The starting design is a 112-residue nanobody, modelled against the bacterial bifunctional protein PyrR on a surface formed by one helix and its neighbouring strands.

Target sequence: MENKILSSVQIKKILEKLSDQVIKEMGDNIVVIGIKRRGAILAKRIKAILDKKTSHSIDSGSLDITLYRDDFSAIGSHPVVSGSELMFDIDDRKILLVDDVLYTGRTVRAAIDQIIDYGRPRLIRLFVLVDRTNCRELPIQPDYTGIRTIVGKNQVVEVRLKEVDGTEDVVIKQKK

Starting nanobody: EVQLVESGGGLVQAGGSLRLSCVASGIDIADDIMAWYRQPPGNERDWVATILDGDANYADSVKGRFTVSRDNAKNTLYLQMNSLEPEDTATYYCWDNEGDIWGQGTLVTVSS

Predicted structure:
């Protein structure tokens, strides 16, 4: 059993609205960093929207937090080899960190730790497309939220994006 | 203070119709993502419908029977429920995404 709570058109509208809020609150001197996999796809889309609205190229990158668990310290000098792609200096930069679903907060914590290993940003603001509001295990909340949802203990929320899933929506499904 | 108040619930026979209202005060809901949830007796809250810019999505169990709309002049969200079934019996909640604000709910009971 699967319920679509957002269509692809609605996802696009949310990202457009977010980008307006980001410009208003953070200005246009920012970098956009997405957590692989789907957060990185969303970050690229947000970058494209911001480039159009600001008429210049905003720095963007991606993080692969699995490297945090394997051999994190050894890959800091090889950004492409790590699966993380930060081709710019993050020191004193305002960072928009992007993920698809905020669940326990543990993925975001790992991403923040990885960013801090790369440099000393001025600030980090968190955007998530979906906030599962009843699931936090850490004191981590988003600064920008697409949609908030509550799901039952036998349900999950899934973000599907055309680039990796072949379809695009946000769905609530039964576990298993 | 921001407040959502649902009304329009009641007892109705299977096959009947009800229209629920959710009146917002303290905020303008015109551009907000709004949703309806329902809580059947003894169960968790289930998602029913979400509306963004006049485009609505519905749970498969209510699609074709329920319609979400809003009246910006009255700052009110509606849920038109047609062809009601006993499985639709629940307390229905209105929810505002931007404020993460819930109403107190209105009970709908559908008898066979």
């Amino acid at each position: 059993m699967e319920n679509k709570i957002l269509s692809s058109v609605q996802i696009k509208k949310i990202l457009e609205k977010l980008s307006d809020q980001v410009i208003k609150e953070m200005g246009d001197n920012i970098v956009v960093i997405g957590i692989k996999r789907r957060g990185a796809i969303l970050a690229k889309r947000i970058k494209a929207i911001l480039d159009k609205k600001t008429s210049h190229s905003i720095d963007s990158g991606s993080l692969d937090i699995t490297l945090y668990r394997d051999d994190f310290s050894a890959i800091g000098s090889h950004p492409v080899v790590s699966g993380s792609e930060l081709m710019f200096d993050i020191d004193d930069r305002k960072i928009l960190l992007v993920d698809d679903v905020l669940y326990t907060g543990r993925t975001v914590r790992a991403a923040i730790d990885q960013i801090i290993d790369y440099g000393r940003p001025r600030l980090i603001r968190l955007f998530v497309l979906v906030d599962r509001t009843n699931c936090r295990e850490l004191p981590i909340q988003p600064d920008y939220t697409g949609i908030r949802t509550i799901v039952g203990k036998n349900q999950v929320v899934e973000v599907r994006l055309k680039e990796v899933d072949g379809t695009e929506d946000v769905v609530i499904k039964q576990k298993k | 203070e921001v407040q959502l108040v649902e009304s329009g619930g009641g007892l109705v026979q299977a096959g009947g119709s009800l229209r629920l209202s959710c009146v917002a005060s303290g905020i303008d809901i015109a551009d907000d993502i709004m949703a309806w949830y329902r809580q059947p007796p003894g169960n968790e809250r289930d998602w029913v419908a979400t509306i963004l810019d006049g485009d609505a999505n519905y749970a498969d169990s209510v699609k074709g029977r329920f319609t979400v709309s809003r009246d910006n002049a009255k700052n009110t969200l509606y849920l038109q429920m047609n062809s009601l079934e006993p499985e639709d019996t629940a307390t229905y909640y209105c929810w505002d995404n931007e404020g993460d604000i819930w109403g107190q709910g209105t009970l709908v009971t559908v008898s066979s």

All structures and outcomes here are computational predictions, and none has been measured. Residues are numbered sequentially along each chain, not by an antibody scheme, and every substitution is in the binder.

In CDR1, I33 rests on target I14. In CDR2, L52, D55 and N57 gather around target Q10, and D55 forms a salt bridge with target K13. CDR3 lies along target G146 to R148, while its E98 pairs with target K17. Framework residues, including W47 and W102, extend the interface. Each step modifies the best design so far, called the incumbent.

What happens when N57D and D100N are made together? N57 lies against target I5 and hydrogen-bonds to its backbone and to target Q10, while D100 packs against target R148. The variant ranks far lower, and no reliable binding pose emerges. Aspartate lacks asparagine's side-chain hydrogen-bond donor, and position 100 loses a negative charge beside an arginine, so either substitution could be responsible.

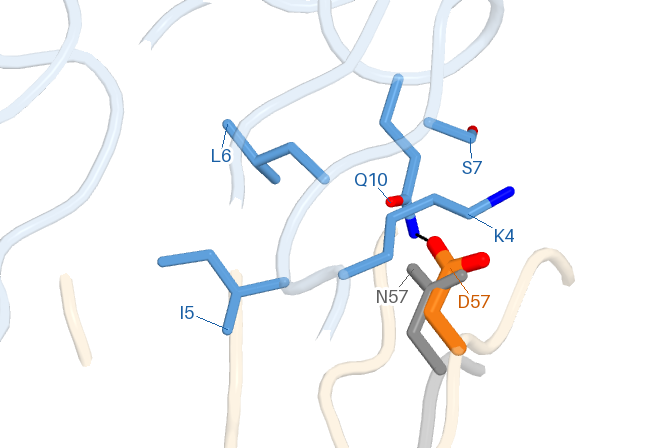
N57D is shown with the old side chain in gray, the new one in orange, and target residues including I5 and Q10 in blue. Each close-up shows one of several predicted models, with close polar atoms joined by dashes; the description keeps to bonds found in a majority of the models.

How does the design respond to D32H with I33L? D32 has no lasting contact with the target, and I33 touches target I14. The predicted effect is positive, and this variant becomes the incumbent. H32 also makes no steady contact, but L33 now meets target I147. Binder D31 gains a backbone hydrogen bond to target K17, while binder Y37 loses its bond to target T149. Leucine branches farther from the backbone, which may help it reach the strand, though this step cannot separate the two substitutions.

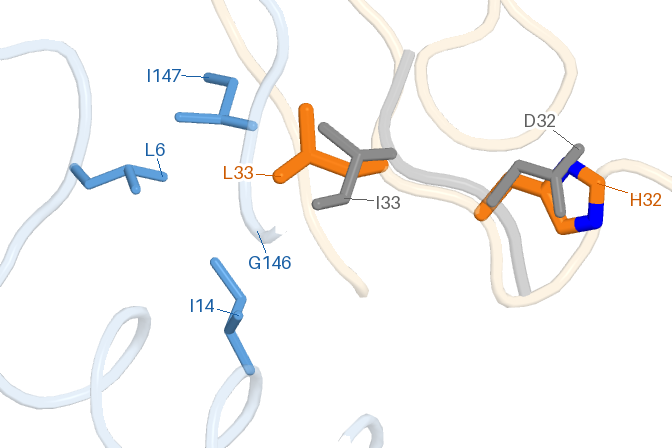
I33L and D32H are shown with target L6, I14, G146 and I147.

Does D31E make a difference? D31 hydrogen-bonds to target K17 through its backbone. The ranking is essentially unchanged, and the incumbent stays. E31 keeps both the bond and the charge, so its extra length probably matters little.

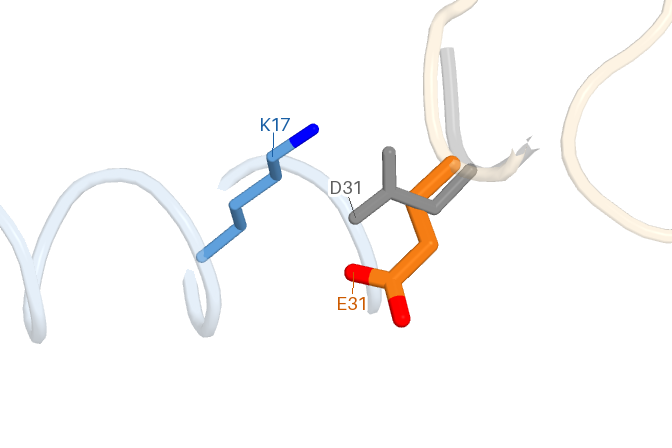
D31E appears beside target K17.

What about L52S, in CDR2? The leucine leans on Q10 and K13 of the target helix. Serine is predicted to be tolerated, with no gain, and is not carried forward. It touches only Q10, while binder Y37 regains its hydrogen bond to target T149. A large hydrophobic side chain seems dispensable here.

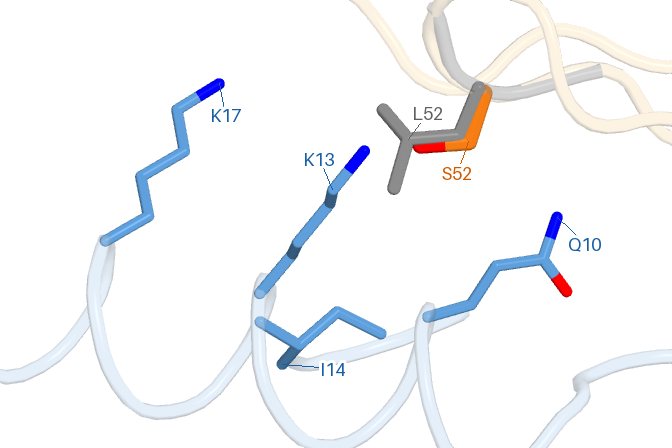
L52S is drawn with target Q10, K13, I14 and K17.

How does T50S fare? T50 only grazes target I5. The variant ranks lower than the incumbent. Serine, which lacks threonine's methyl group, grazes the same residue, so the contacts do not explain the drop.

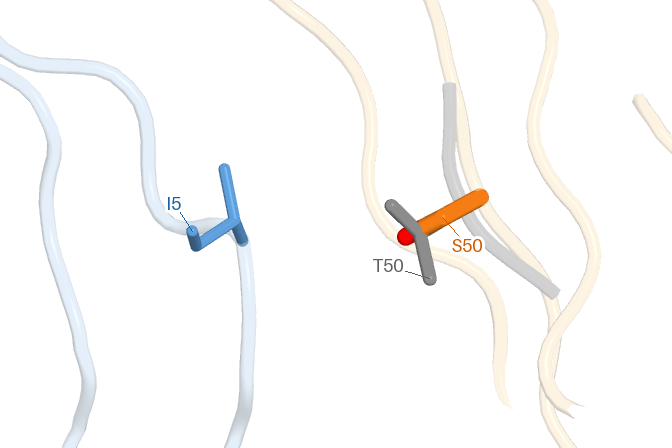
T50S is shown next to target I5.

What follows from combining N57I and E98Y? N57 touches target I5 and hydrogen-bonds to target Q10, and E98 forms a salt bridge with target K17. The pair is predicted to be severely damaging. I57 contacts target K4, I5, L6 and Q10 but loses the hydrogen bond, while Y98 bonds through its backbone to target R148 and has no salt bridge. Binder D53 picks up K17, but binder D31, D60 and W102 lose contacts. Broader packing apparently fails to replace the polar interactions, although each substitution's share is unknown.

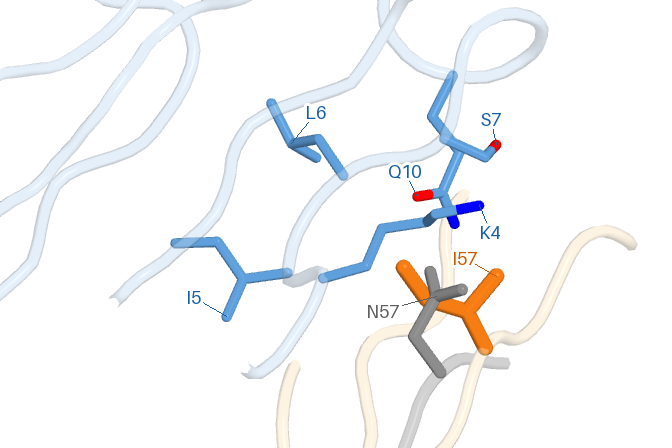
N57I sits among target K4, I5, L6, S7 and Q10.

What does G54E do? This CDR2 glycine makes no consistent contact with the target. The variant ranks higher and becomes the incumbent. E54 has no steady partner either, so direct contacts offer no explanation. Its negative charge might suit the lysine-bearing target helix from a distance, or it might alter the loop's preferred shape.

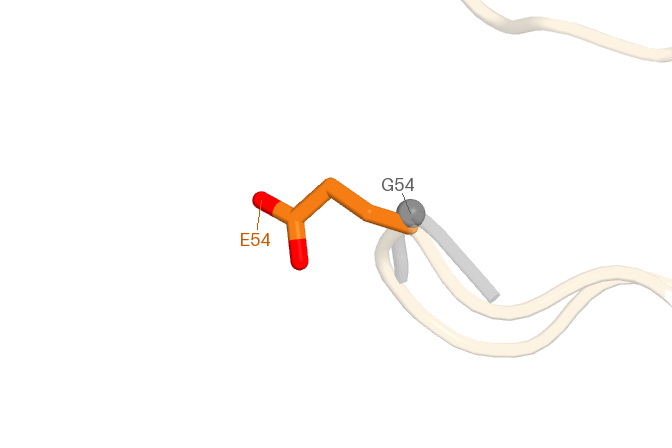
G54E is shown with no target residue near enough to draw.

How do D31L and D55G perform together? D31 has its backbone bond to target K17. D55 packs against target Q10, bonds to it through the binder backbone, and pairs with target K13. The predicted effect is negative. Both backbone bonds survive, but G55 loses the packing and the salt bridge. That loss is the likelier cause, despite new contacts from binder D53 to target K13 and binder D60 to target M1.

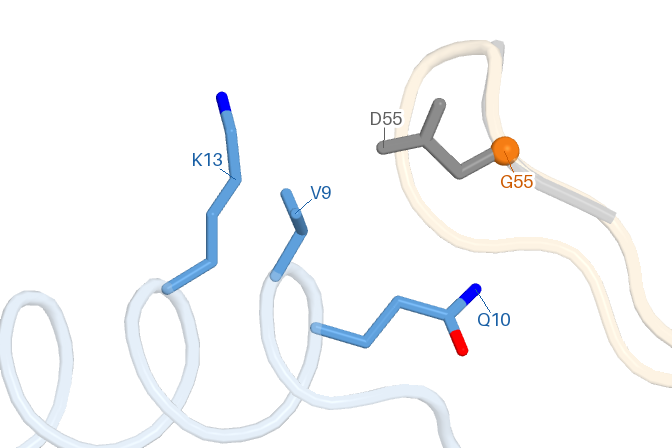
D55G is drawn with target V9, Q10 and K13.

What if T50V replaces a hydroxyl with a methyl group? In the incumbent, T50 brushes target I5 and L6. This step ranks lower. V50 makes only faint contact with target I5 and I147, which explains little. Since serine also falls short, threonine's combination of hydroxyl and branching may support the binder's local structure.

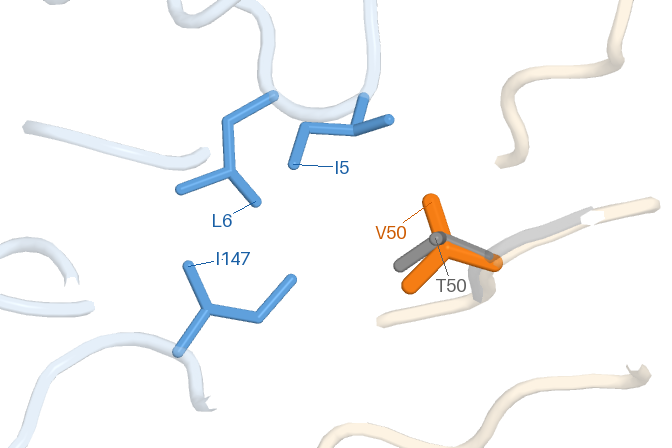
T50V appears with target I5, L6 and I147.

What comes of pairing D31P with D55G? D31 bonds to target K17 through its backbone, while D55 engages target Q10 and K13. The combination is predicted to be damaging. The backbone bonds again persist, while position 55 gives up its packing and salt bridge. Both variants carrying D55G fall behind, which suggests that the aspartate matters, though D55G is not tested alone.

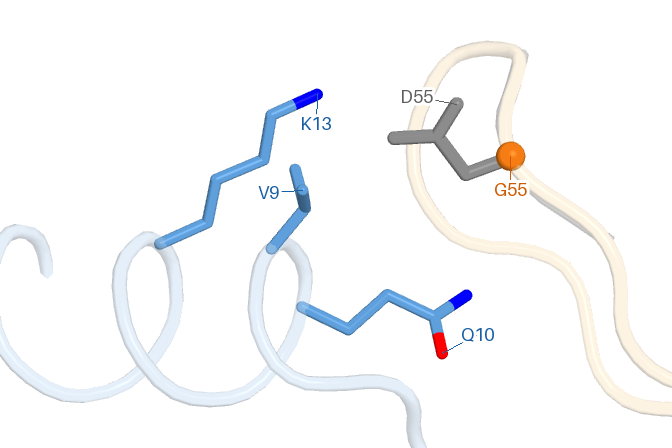
D55G is shown in this variant beside target V9, Q10 and K13.

How does the polar substitution L33Q compare? L33 rests against target I147. The variant ranks about level with the incumbent, so leucine stays. Q33 keeps that contact and adds a hydrogen bond to the backbone of target G146. Binder Y37 and W95 gain contacts as binder L52, D55 and N57 lose some, and these shifts may cancel out.

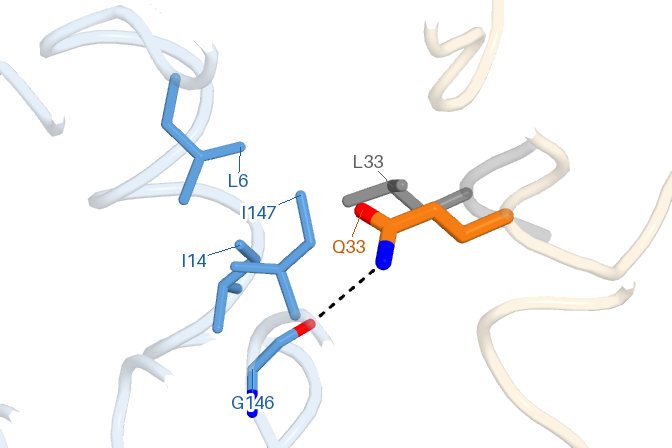
L33Q is drawn among target L6, I14, G146 and I147.

What is the effect of L33W with D53T? L33 contacts target I147, and in the incumbent D53 forms a salt bridge with target K13. The pair ranks lower. W33 lies against target L6, Q10 and I14 instead of I147, and T53 scarcely reaches K13. Binder L52 and D55 lose their hold on Q10, although binder Y37 and W95 gain contacts. The bulky ring may crowd CDR2, and the missing charge may also contribute.

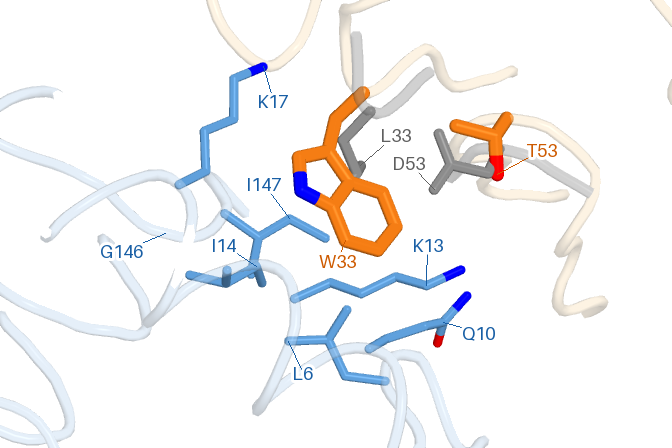
L33W and D53T appear with target residues including Q10, K13, I14 and I147.

What happens if L33I restores the starting residue? The leucine being replaced packs against target I147. The predicted effect is strongly negative. I33 returns to target I14 and leaves I147. The two side chains are isomers, so shape is the likely cause. Because H32 remains in place, the result also suggests that I33L accounts for the earlier gain made alongside D32H.

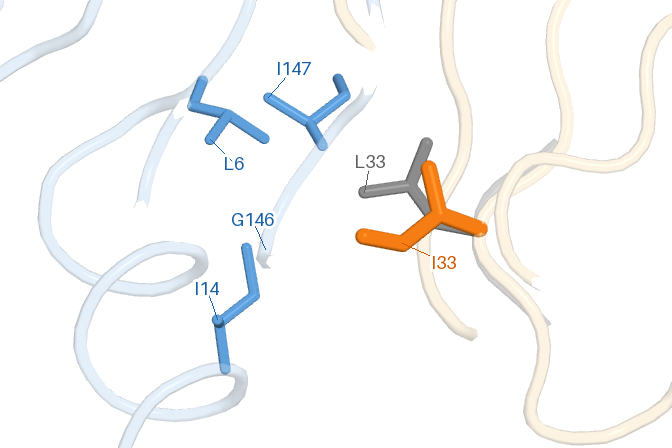
L33I is shown with target L6, I14, G146 and I147.

How does CDR3 take N97S and D100E? N97 hydrogen-bonds to the backbone of target G146 and R148 and lies against I147, while D100 touches target R148. The variant ranks far below the incumbent and cannot be placed on the target with confidence. Serine may be too short to reproduce asparagine's bonds, but a cost from D100E cannot be excluded.

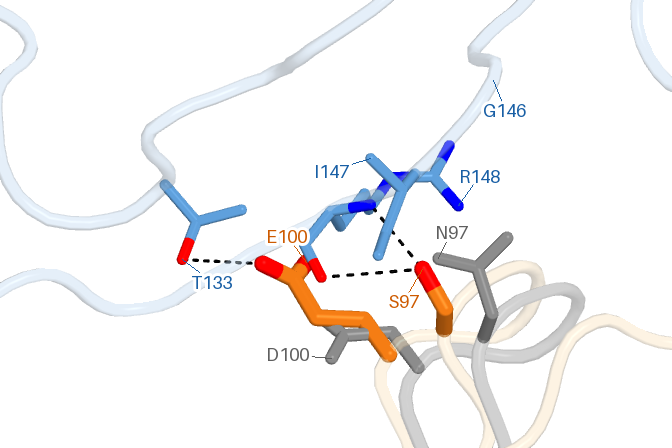
N97S and D100E are drawn with target T133, G146, I147 and R148.

Where do D31G and D100P leave the design? D31 offers its backbone to target K17, and D100 rests on target R148. Together they are predicted to be advantageous, and both enter the incumbent. G31 and P100 keep those same contacts, so the gain has no obvious source at the interface. Proline may stiffen CDR3, or glycine may ease a turn in CDR1, but neither can be credited alone.

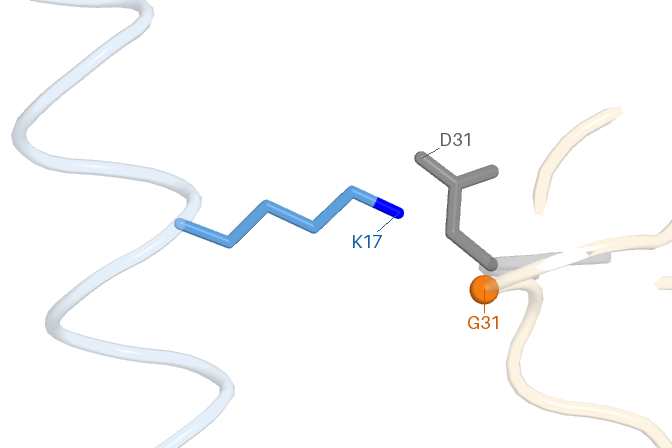
D31G appears next to target K17.

What do D55Y and N97S do in combination? D55 holds target Q10 and K13, and N97 bonds along target G146 to R148. The prediction is that they are highly damaging, and the pose is too uncertain to read contacts from. Each position has already been altered in a lower-ranking pair, so lost polar interactions at either or both are a plausible cause.

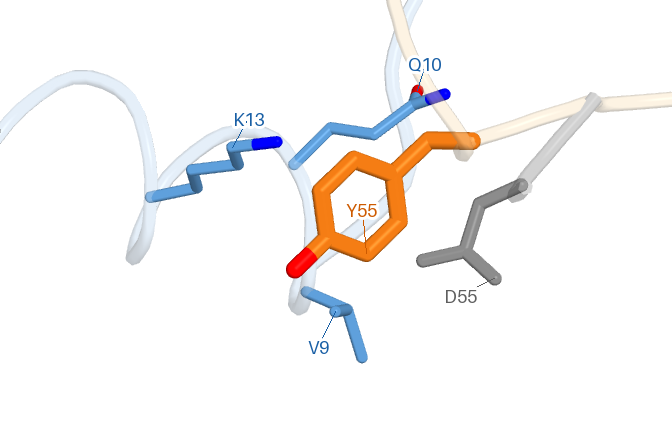
D55Y is shown with target V9, Q10 and K13.

How does L33R fare alongside T50L? L33 sits against target I147, and T50 lightly touches target I5 and L6. The variant ranks much lower, with no dependable pose. Both side chains grow, and arginine brings a charge into largely hydrophobic surroundings, so crowding or charge burial could be responsible.

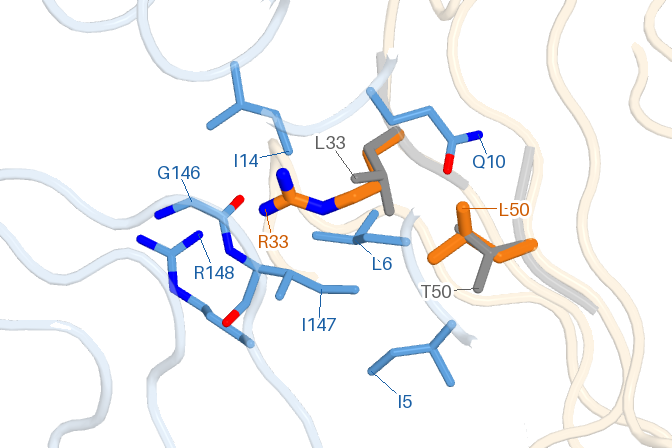
L33R and T50L are laid onto the earlier design's pose, with target residues including I5, L6, I14 and I147.

The best design overall carries D31G, D32H, I33L, G54E and D100P. It ranks far higher than the start, and its interface is confidently predicted.

Final nanobody: EVQLVESGGGLVQAGGSLRLSCVASGIDIAGHLMAWYRQPPGNERDWVATILDEDANYADSVKGRFTVSRDNAKNTLYLQMNSLEPEDTATYYCWDNEGPIWGQGTLVTVSS

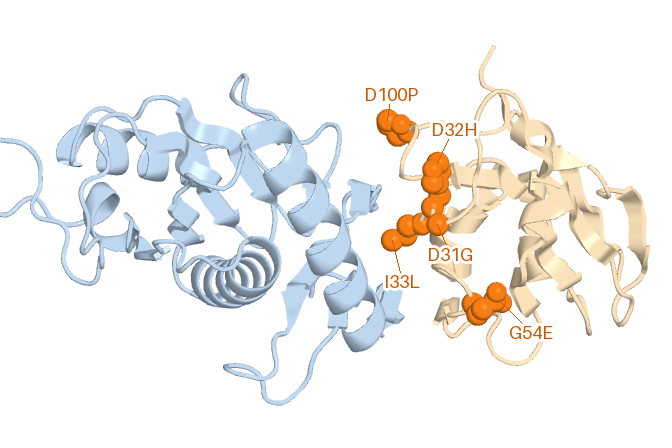
The final complex has the target in pale blue, the binder in pale orange, and the side chains that differ from the start as orange spheres.

What, then, does this target want from a binder? The predictions favor asparagines at binder positions 57 and 97, whose amides bond to the target backbone, and acidic residues at 53, 55 and 98, facing target K13 and K17. The evidence for these comes from modelled contacts and paired substitutions. Position 33 favors a moderately sized side chain that reaches target I147, with leucine and glutamine about equal. Binder W47, W95 and W102 supply the surrounding packing, though no step tests them.

The predictions also favor threonine at 50, glutamate at 54, and glycine at 31 together with proline at 100, while position 52 accepts serine. They argue against isoleucine at 33 and, less directly, tryptophan or arginine there. They also discourage replacing T50 or giving up the binder's hydrogen bonds and salt bridges for hydrophobic bulk.